Student: The target is holo-[acyl-carrier-protein] synthase from an unclassified Candidatus Omnitrophota: MKKNTSKKNPNQAIGIDIVEIKRLARVSKKWGRGFLDKVYTPRELSYANSKRFPYQHLAARFAAKEAIFKALGEVEDNFVGWKNVEILNDAYGKPLVVWHGTAEKVRKKRKLKDVVVSLSHTENYAVASAMLIF

The starting nanobody, numbered sequentially like the target, is: QVQLVESGGGLVQPGGSLRLSCVASGFDLSSFSMNWFRQAPGKEREFVAGVRYDGITTYYADSVKGRFTVSRDDAKNTVYLQMNSLKPEDTGVYYCKRNPSLFGPELWGQGTQVTVSS

Folding the sequences together gives this model.
Amino acid sequence: MKKNTSKKNPNQAIGIDIVEIKRLARVSKKWGRGFLDKVYTPRELSYANSKRFPYQHLAARFAAKEAIFKALGEVEDNFVGWKNVEILNDAYGKPLVVWHGTAEKVRKKRKLKDVVVSLSHTENYAVASAMLIF
Amino acid sequence: QVQLVESGGGLVQPGGSLRLSCVASGFDLSSFSMNWFRQAPGKEREFVAGVRYDGITTYYADSVKGRFTVSRDDAKNTVYLQMNSLKPEDTGVYYCKRNPSLFGPELWGQGTQVTVSS
Repeated sequence: MKKNTSKKNPNQAIGIDIVEIKRLARVSKKWGRGFLDKVYTPRELSYANSKRFPYQHLAARFAAKEAIFKALGEVEDNFVGWKNVEILNDAYGKPLVVWHGTAEKVRKKRKLKDVVVSLSHTENYAVASAMLIF
Repeated sequence: QVQLVESGGGLVQPGGSLRLSCVASGFDLSSFSMNWFRQAPGKEREFVAGVRYDGITTYYADSVKGRFTVSRDDAKNTVYLQMNSLKPEDTGVYYCKRNPSLFGPELWGQGTQVTVSS
């Protein structure tokens, strides 16, 4: 009996993304809720808006979502949307990923064991890396 | 202006094929991931297929996998949906959607009707 695939699935996948904070700010200001509500959950918006520099936090979350999308790669079965990968913080301030909708289906199908996200920023840029452990 | 215009819909017999086109105007398609959705009468709009901005990564709903192929031609600012082995259940209005990115918000086309009937 032959396997349906000819190569092993990776045990780990990495994604990285960098976001120019001023570009995020421009698209957010120009389009308002028409952009923001399509990318971020209410909890993500509430968190960022509670901070002195909201766009740094929004840019970091945008980068984190993109890093996760890149690490997921080809997802032949389902589309994973922006709001279905929610970036929050745990009690220690560490990034915490909450999976919703189609992203949750992908997580279960891929048997994702863990996701680790790291965020950093300068005045002008936010960067995120994501490691998916299967 | 900034818009998406779908075309290529029509009436087709079960087992037939159609090719939908979605032409983007007023923006550069290459900066956006693009999706196809459909809506049958009395039902909610549902995801059909998508292609990421890299031009390589594609996604399909389970109900269309193996029958539909999504593609993009960024030089022509156009996204395609090749629909083969059509079934009556594929009947609906098909919409092209631009996903939000750092270059702009979500955008929907006006849709094109696909009817699969004997």

Tutor: All the structures and binding effects here come from a prediction model, not from laboratory measurement.

Student: The first step mutates the nanobody from T to S at position 57, S to Q at 101 and G to D at 104. What is your best estimate for binding?

Tutor: Much weaker, by this estimate. T57 only grazes target G73 and E74, while S101 and G104 in CDR3 skim target V27 and F35. Larger polar groups may suit that greasy surface poorly, but the variant has no reliable placement to inspect. The starting design remains our template.

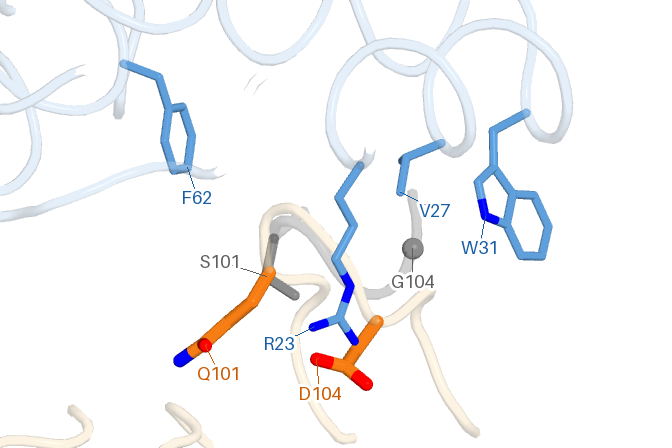
S to Q at 101 and G to D at 104 near target V27 and W31, with old side chains gray, new ones orange and target residues blue. Dashes in these pictures mark polar contacts in a single prediction; some don't hold up in repeat predictions, and the text doesn't count them.

Student: Suppose the template acquires T to Y at position 57, Y to E at 59 and L to Y at 102. Which way does binding move?

Tutor: Sharply downward, most likely, with no dependable pose. Y59 rests on target V75 and F79, and L102 against target V19, R23, L24 and F62. Charge at the first site or bulk at the second could disrupt that packing.

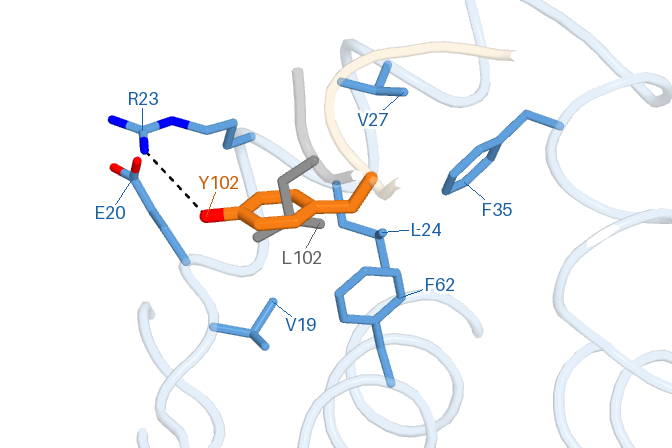
L to Y at 102 among target V19, L24 and F62.

Student: Do N to G at position 35, I to Y at 56 and S to I at 101 improve binding?

Tutor: No, predicted binding is far worse, and the placement uncertain. Glycine removes the CDR1 side chain that touches target F79, while the other mutations enlarge residues that hardly reach the target. Their effects cannot be separated.

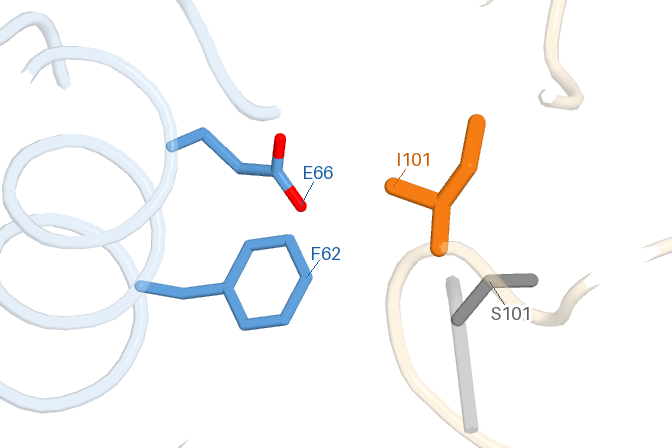
S to I at 101 beside target F62 and E66.

Student: What is your estimate for N to I at position 99, P to V at 100 and S to G at 101?

Tutor: Greatly weakened binding, with no convincing pose. P100 lies against target F35, V39 and W82, and its backbone hydrogen-bonds to W82. Losing proline while adding glycine may loosen the loop.

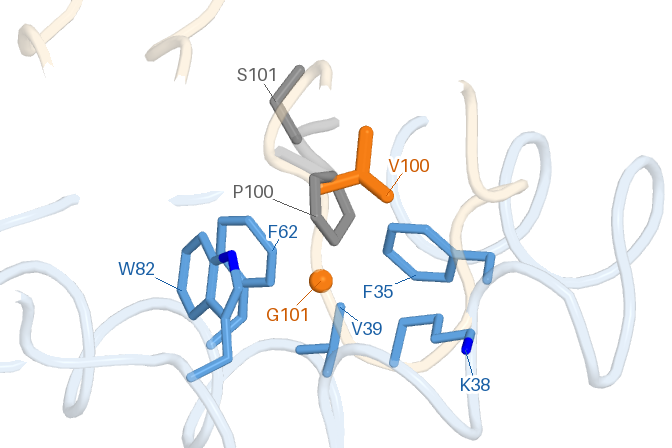
P to V at 100 and S to G at 101, overlaid on the template's pose near target F35 and W82.

Student: Where would binding go with P to F at position 100, F to Y at 103 and E to D at 106?

Tutor: Upward, most likely, so this becomes the template. F100 gives up the backbone hydrogen bond but adds target K38 and F62 to proline's packing partners, plausibly filling an aromatic patch better. Y103 still leans on target R23, and D106 keeps the salt bridge to target K38. The pose shifts: binder F47 leaves target F79, binder N35 meets target E76, and binder N99 hydrogen-bonds to E76 and N78. Credit belongs to the set.

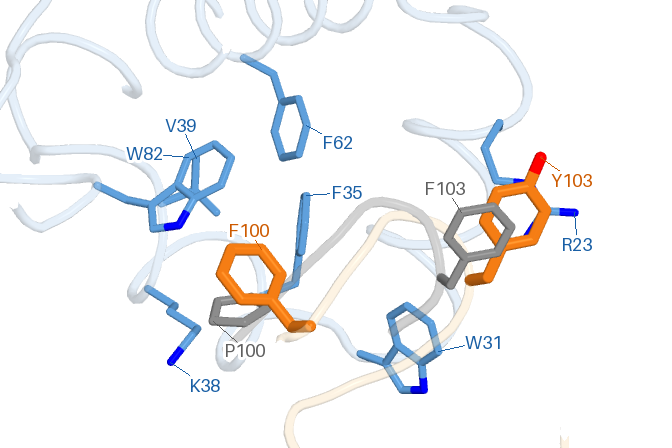
P to F at 100 and F to Y at 103 with target R23, F35, F62 and W82.

Student: Do R to Y at position 52, S to L at 101 and Y to N at 103 help?

Tutor: No, the prediction is far worse and settles on no pose. R52 in CDR2 packs against target K70 and pairs with target D77, a salt bridge tyrosine cannot make. N103 also lacks the ring that meets target R23.

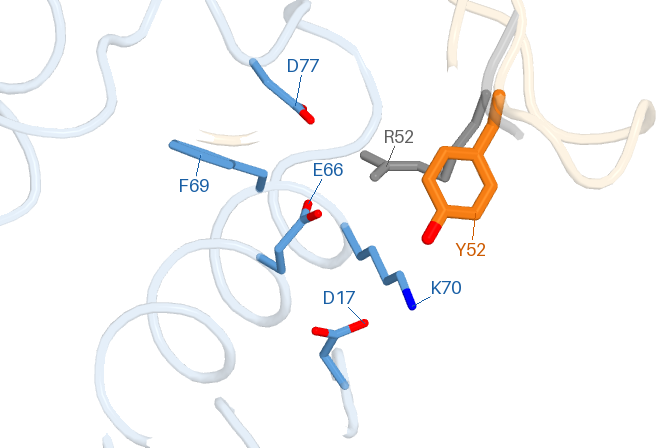
R to Y at 52, overlaid on the template's pose near target K70 and D77.

Student: How would you estimate N to V at position 99 alone?

Tutor: It weakens binding, by this estimate. Valine cannot make asparagine's hydrogen bonds to target E76 and N78, and finds no lasting contact. Binder F100 also loses target F62, and L102 its backbone hydrogen bond to target R23, suggesting that N99 steadies the loop in this template.

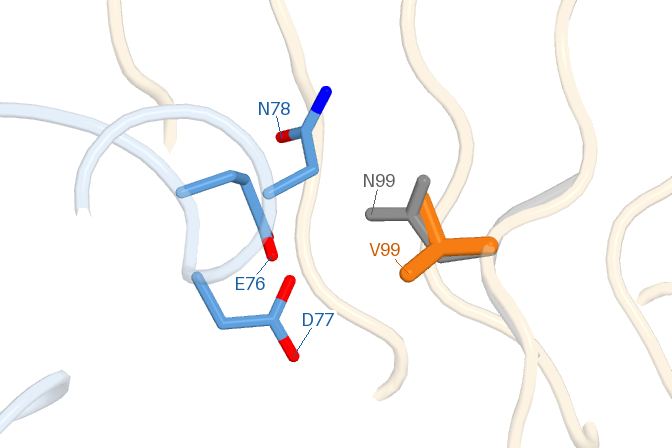
N to V at 99 beside target E76 and N78.

Student: Imagine N to L at position 99, G to S at 104 and D to Y at 106. Which direction?

Tutor: Steeply downward, most likely, without a credible pose. These side chains can keep neither N99's hydrogen bonds nor D106's bridge to target K38. G104 only brushes target W31, so serine's part is unclear.

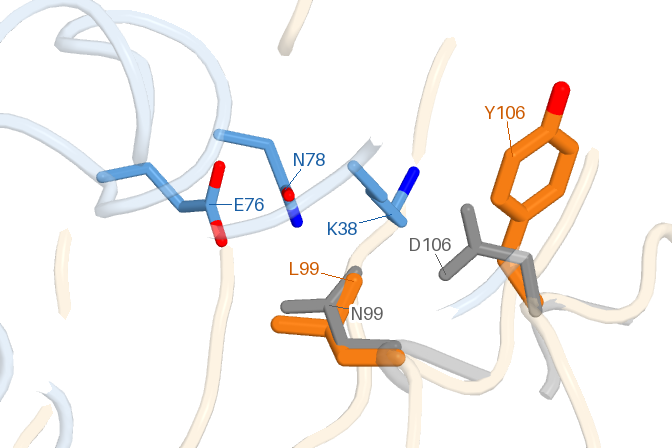
N to L at 99 and D to Y at 106, overlaid on the template's pose near target K38, E76 and N78.

Student: Does I to D at position 56 improve binding?

Tutor: Yes, in the prediction, and the template takes it. Neither side chain holds a steady target contact, though nearby binder Y53 gains packing against target K70. The effect may be indirect; the contacts do not really explain it.

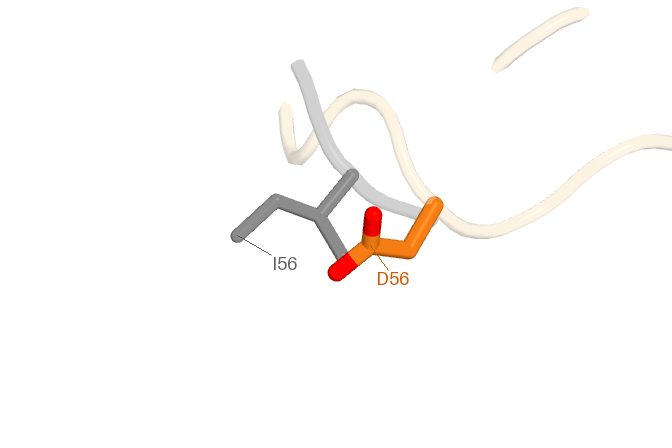
I to D at 56, with no target residue close enough to draw.

Student: Your estimate for Y to H at position 59, L to F at 102 and G to A at 104?

Tutor: Much weaker binding is predicted, with no trustworthy placement. Y59 covers target E74, V75 and E76. L102 nestles among target R23, L24, V27, F35 and F62, where a rigid ring may fit poorly.

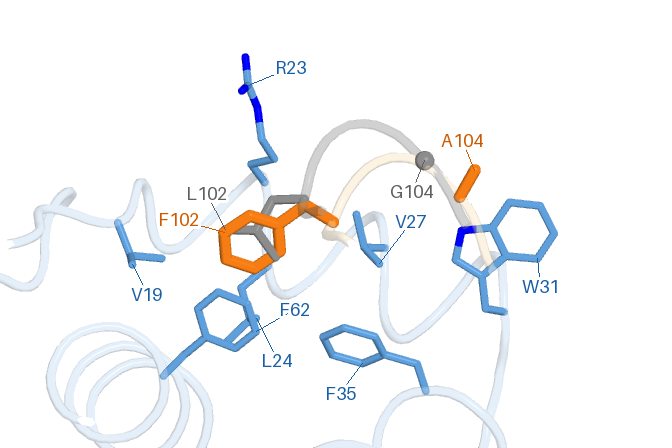
L to F at 102 and G to A at 104 near target L24, V27, W31 and F35.

Student: Which way with N to F at position 35, F to Y at 100 and D to Y at 106?

Tutor: Far downward, most likely, and the pose is unresolved. The mutations remove N35's hydrogen bond to target E76 and the charge facing target K38, and bring a hydroxyl to a largely hydrophobic patch. Any could contribute.

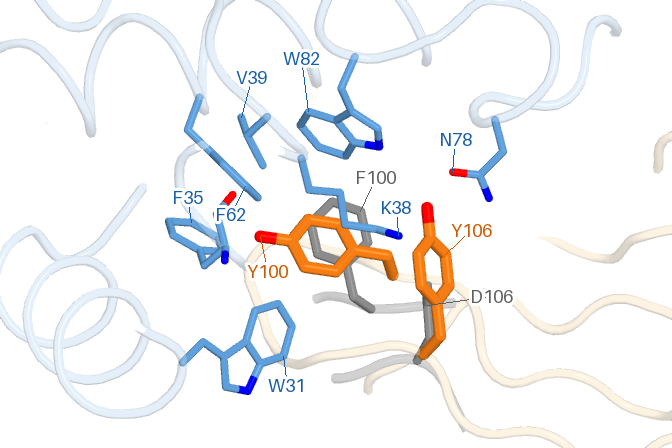
F to Y at 100 and D to Y at 106, overlaid on the template's pose near target F35, K38 and W82.

Student: Is binding improved by F to L at position 100, S to N at 101 and G to R at 104?

Tutor: No, it is predicted to be far worse, with no clear docking. Leucine offers less surface than F100 to target W31, F35 and W82, and arginine may crowd the spot where glycine skims W31.

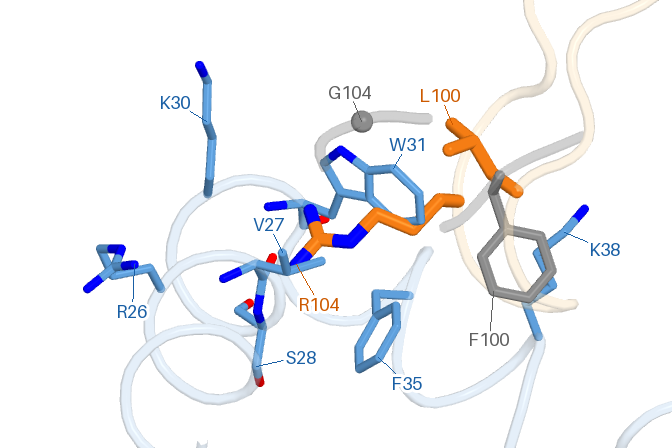
F to L at 100 and G to R at 104, overlaid on the template's pose near target W31 and F35.

Student: What do you expect from S to F at position 101, L to I at 102 and D to E at 106?

Tutor: A large weakening, by this estimate, and no reliable pose. Glutamate bridges to target K38 in the starting design, so suspicion falls more on the ring at 101 or on isoleucine, which branches closer to the backbone than leucine.

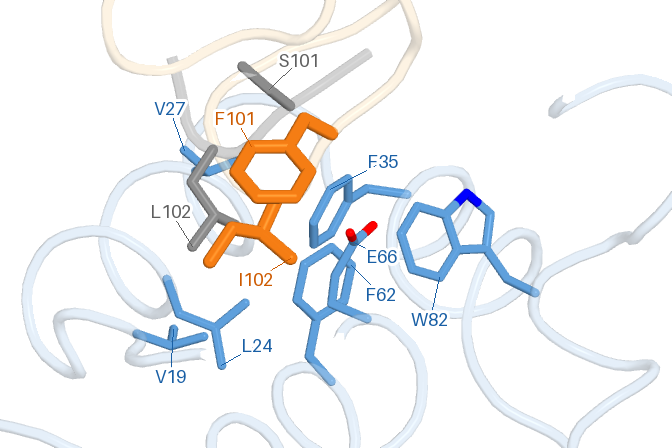
L to I at 102 and S to F at 101 near target L24, F35 and F62.

Student: Suppose we add K to Q at position 97, F to W at 100 and D to M at 106?

Tutor: Binding most likely falls steeply, with the placement in doubt. K97 only grazes target N78. Tryptophan may overfill F100's site, and methionine cannot form the salt bridge to target K38.

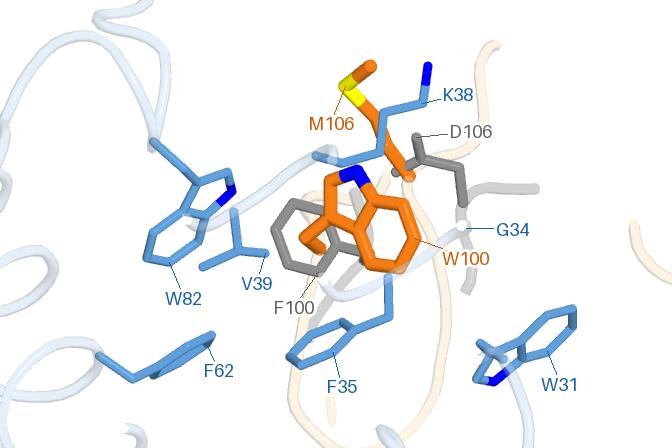
F to W at 100 and D to M at 106 near target F35, K38 and W82.

Student: Do Y to R at position 53, Y to K at 59 and N to V at 99 improve binding?

Tutor: Yes, as predicted, making this the template. R53 trades tyrosine's contacts with target K70 for salt bridges to target D17 and E66. K59 keeps the packing on target V75 and bridges to E74. The pose shifts, bringing binder N35 and F47 onto V75 and breaking D106's bridge to target K38. V99 loses asparagine's hydrogen bonds and is unfavorable alone earlier, so the positive charges meeting acidic residues plausibly drive the gain.

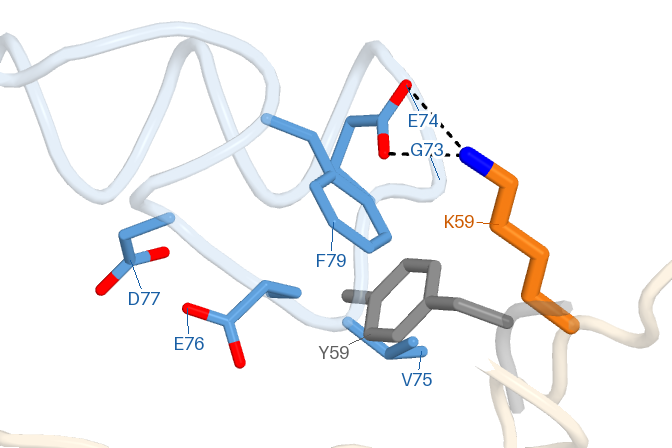
Y to K at 59 beside target E74 and V75.

Student: Your estimate for R to V at position 53, F to S at 100 and Y to F at 103?

Tutor: Far weaker predicted binding, with no settled pose. Valine cannot pair with target D17 and E66, and serine is probably too small and polar to replace F100. Phenylalanine at 103 meets target R23 in the starting design, so it seems less suspect.

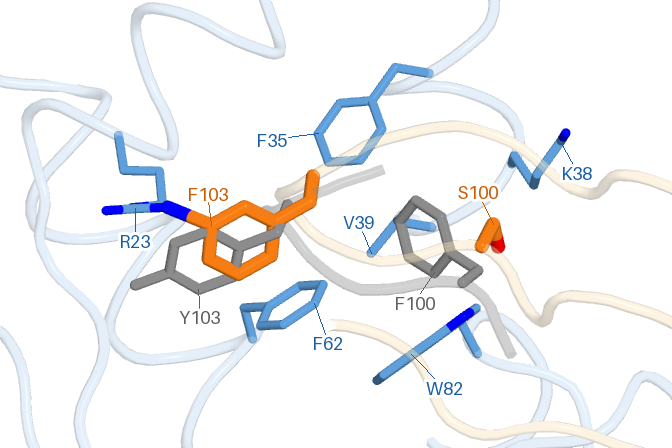
F to S at 100 and Y to F at 103 with target R23, F35 and W82.

Student: Where does binding move with G to N at position 50, R to K at 52 and Y to Q at 103?

Tutor: Strongly downward, most likely. R52 bridges to target E66, packs against K70 and V75, and hydrogen-bonds to E74's backbone. Lysine keeps the charge but none of these contacts. N50 finds no steady partner, and Q103 only grazes target R23. In the shifted pose, binder N35 loses target V75 and E76, although D106 regains target K38.

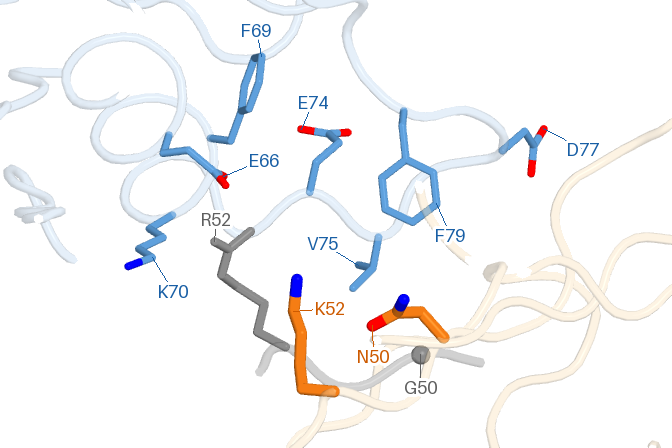
R to K at 52 and G to N at 50 near target E66, K70 and V75.

Student: Do D to T at position 28, K to Y at 59 and F to L at 100 help?

Tutor: No, predicted binding is far worse. Position 28 has no steady contact either way. Y59 loses the bridge to target E74 and only skims V75, while L100 keeps the hydrophobic partners but loses target K38. The pose moves, and binder N35 again lets go of target V75 and E76, though binder P105 and D106 engage K38.

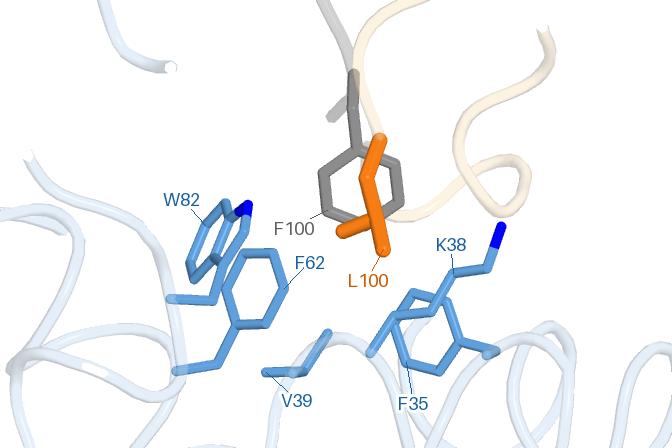
F to L at 100 among target F35, V39, F62 and W82.

Student: Which design comes out best, and what does this target want?

Tutor: The template from step 15, which carries the mutations of steps 5, 9 and 15, has a confident modelled interface and far better predicted binding than the start: QVQLVESGGGLVQPGGSLRLSCVASGFDLSSFSMNWFRQAPGKEREFVAGVRRDGDTTKYADSVKGRFTVSRDDAKNTVYLQMNSLKPEDTGVYYCKRVFSLYGPDLWGQGTQVTVSS

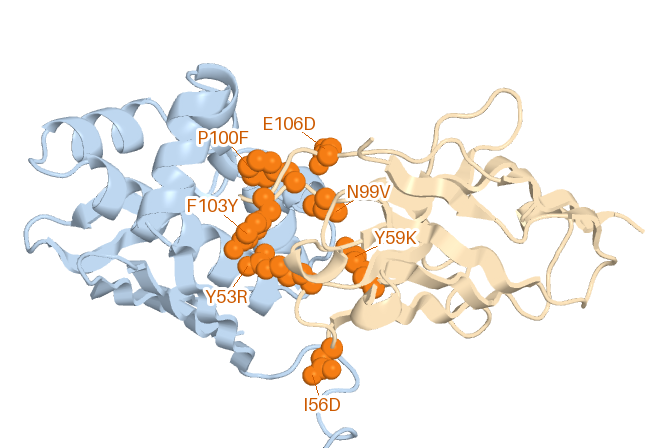
The final complex, with the target pale blue, the binder pale orange and side chains that differ from the start as orange spheres.

Tutor: The predictions favor hydrophobic packing from CDR3: phenylalanine at 100 against target F35, V39, F62 and W82, leucine at 102 beside target V19, L24 and V27, and an aromatic ring at 103 against target R23.

They also favor matched charges: binder R52 and R53 toward target E66, with R53 also reaching D17, K59 toward target E74, K97 toward target E76, and D54 toward target K70. Binder N35 hydrogen-bonds to target V75's backbone and E76, while framework F37 and F47 cover target F79. Aspartate at 56 is favored without direct contact, and the salt bridge from 106 appears dispensable.

The predictions discourage replacing S101, L102 or G104, swapping R52 even for lysine, and moving away from phenylalanine at 100. Those warnings all come from combined mutations, so they identify risky positions without establishing any single cause.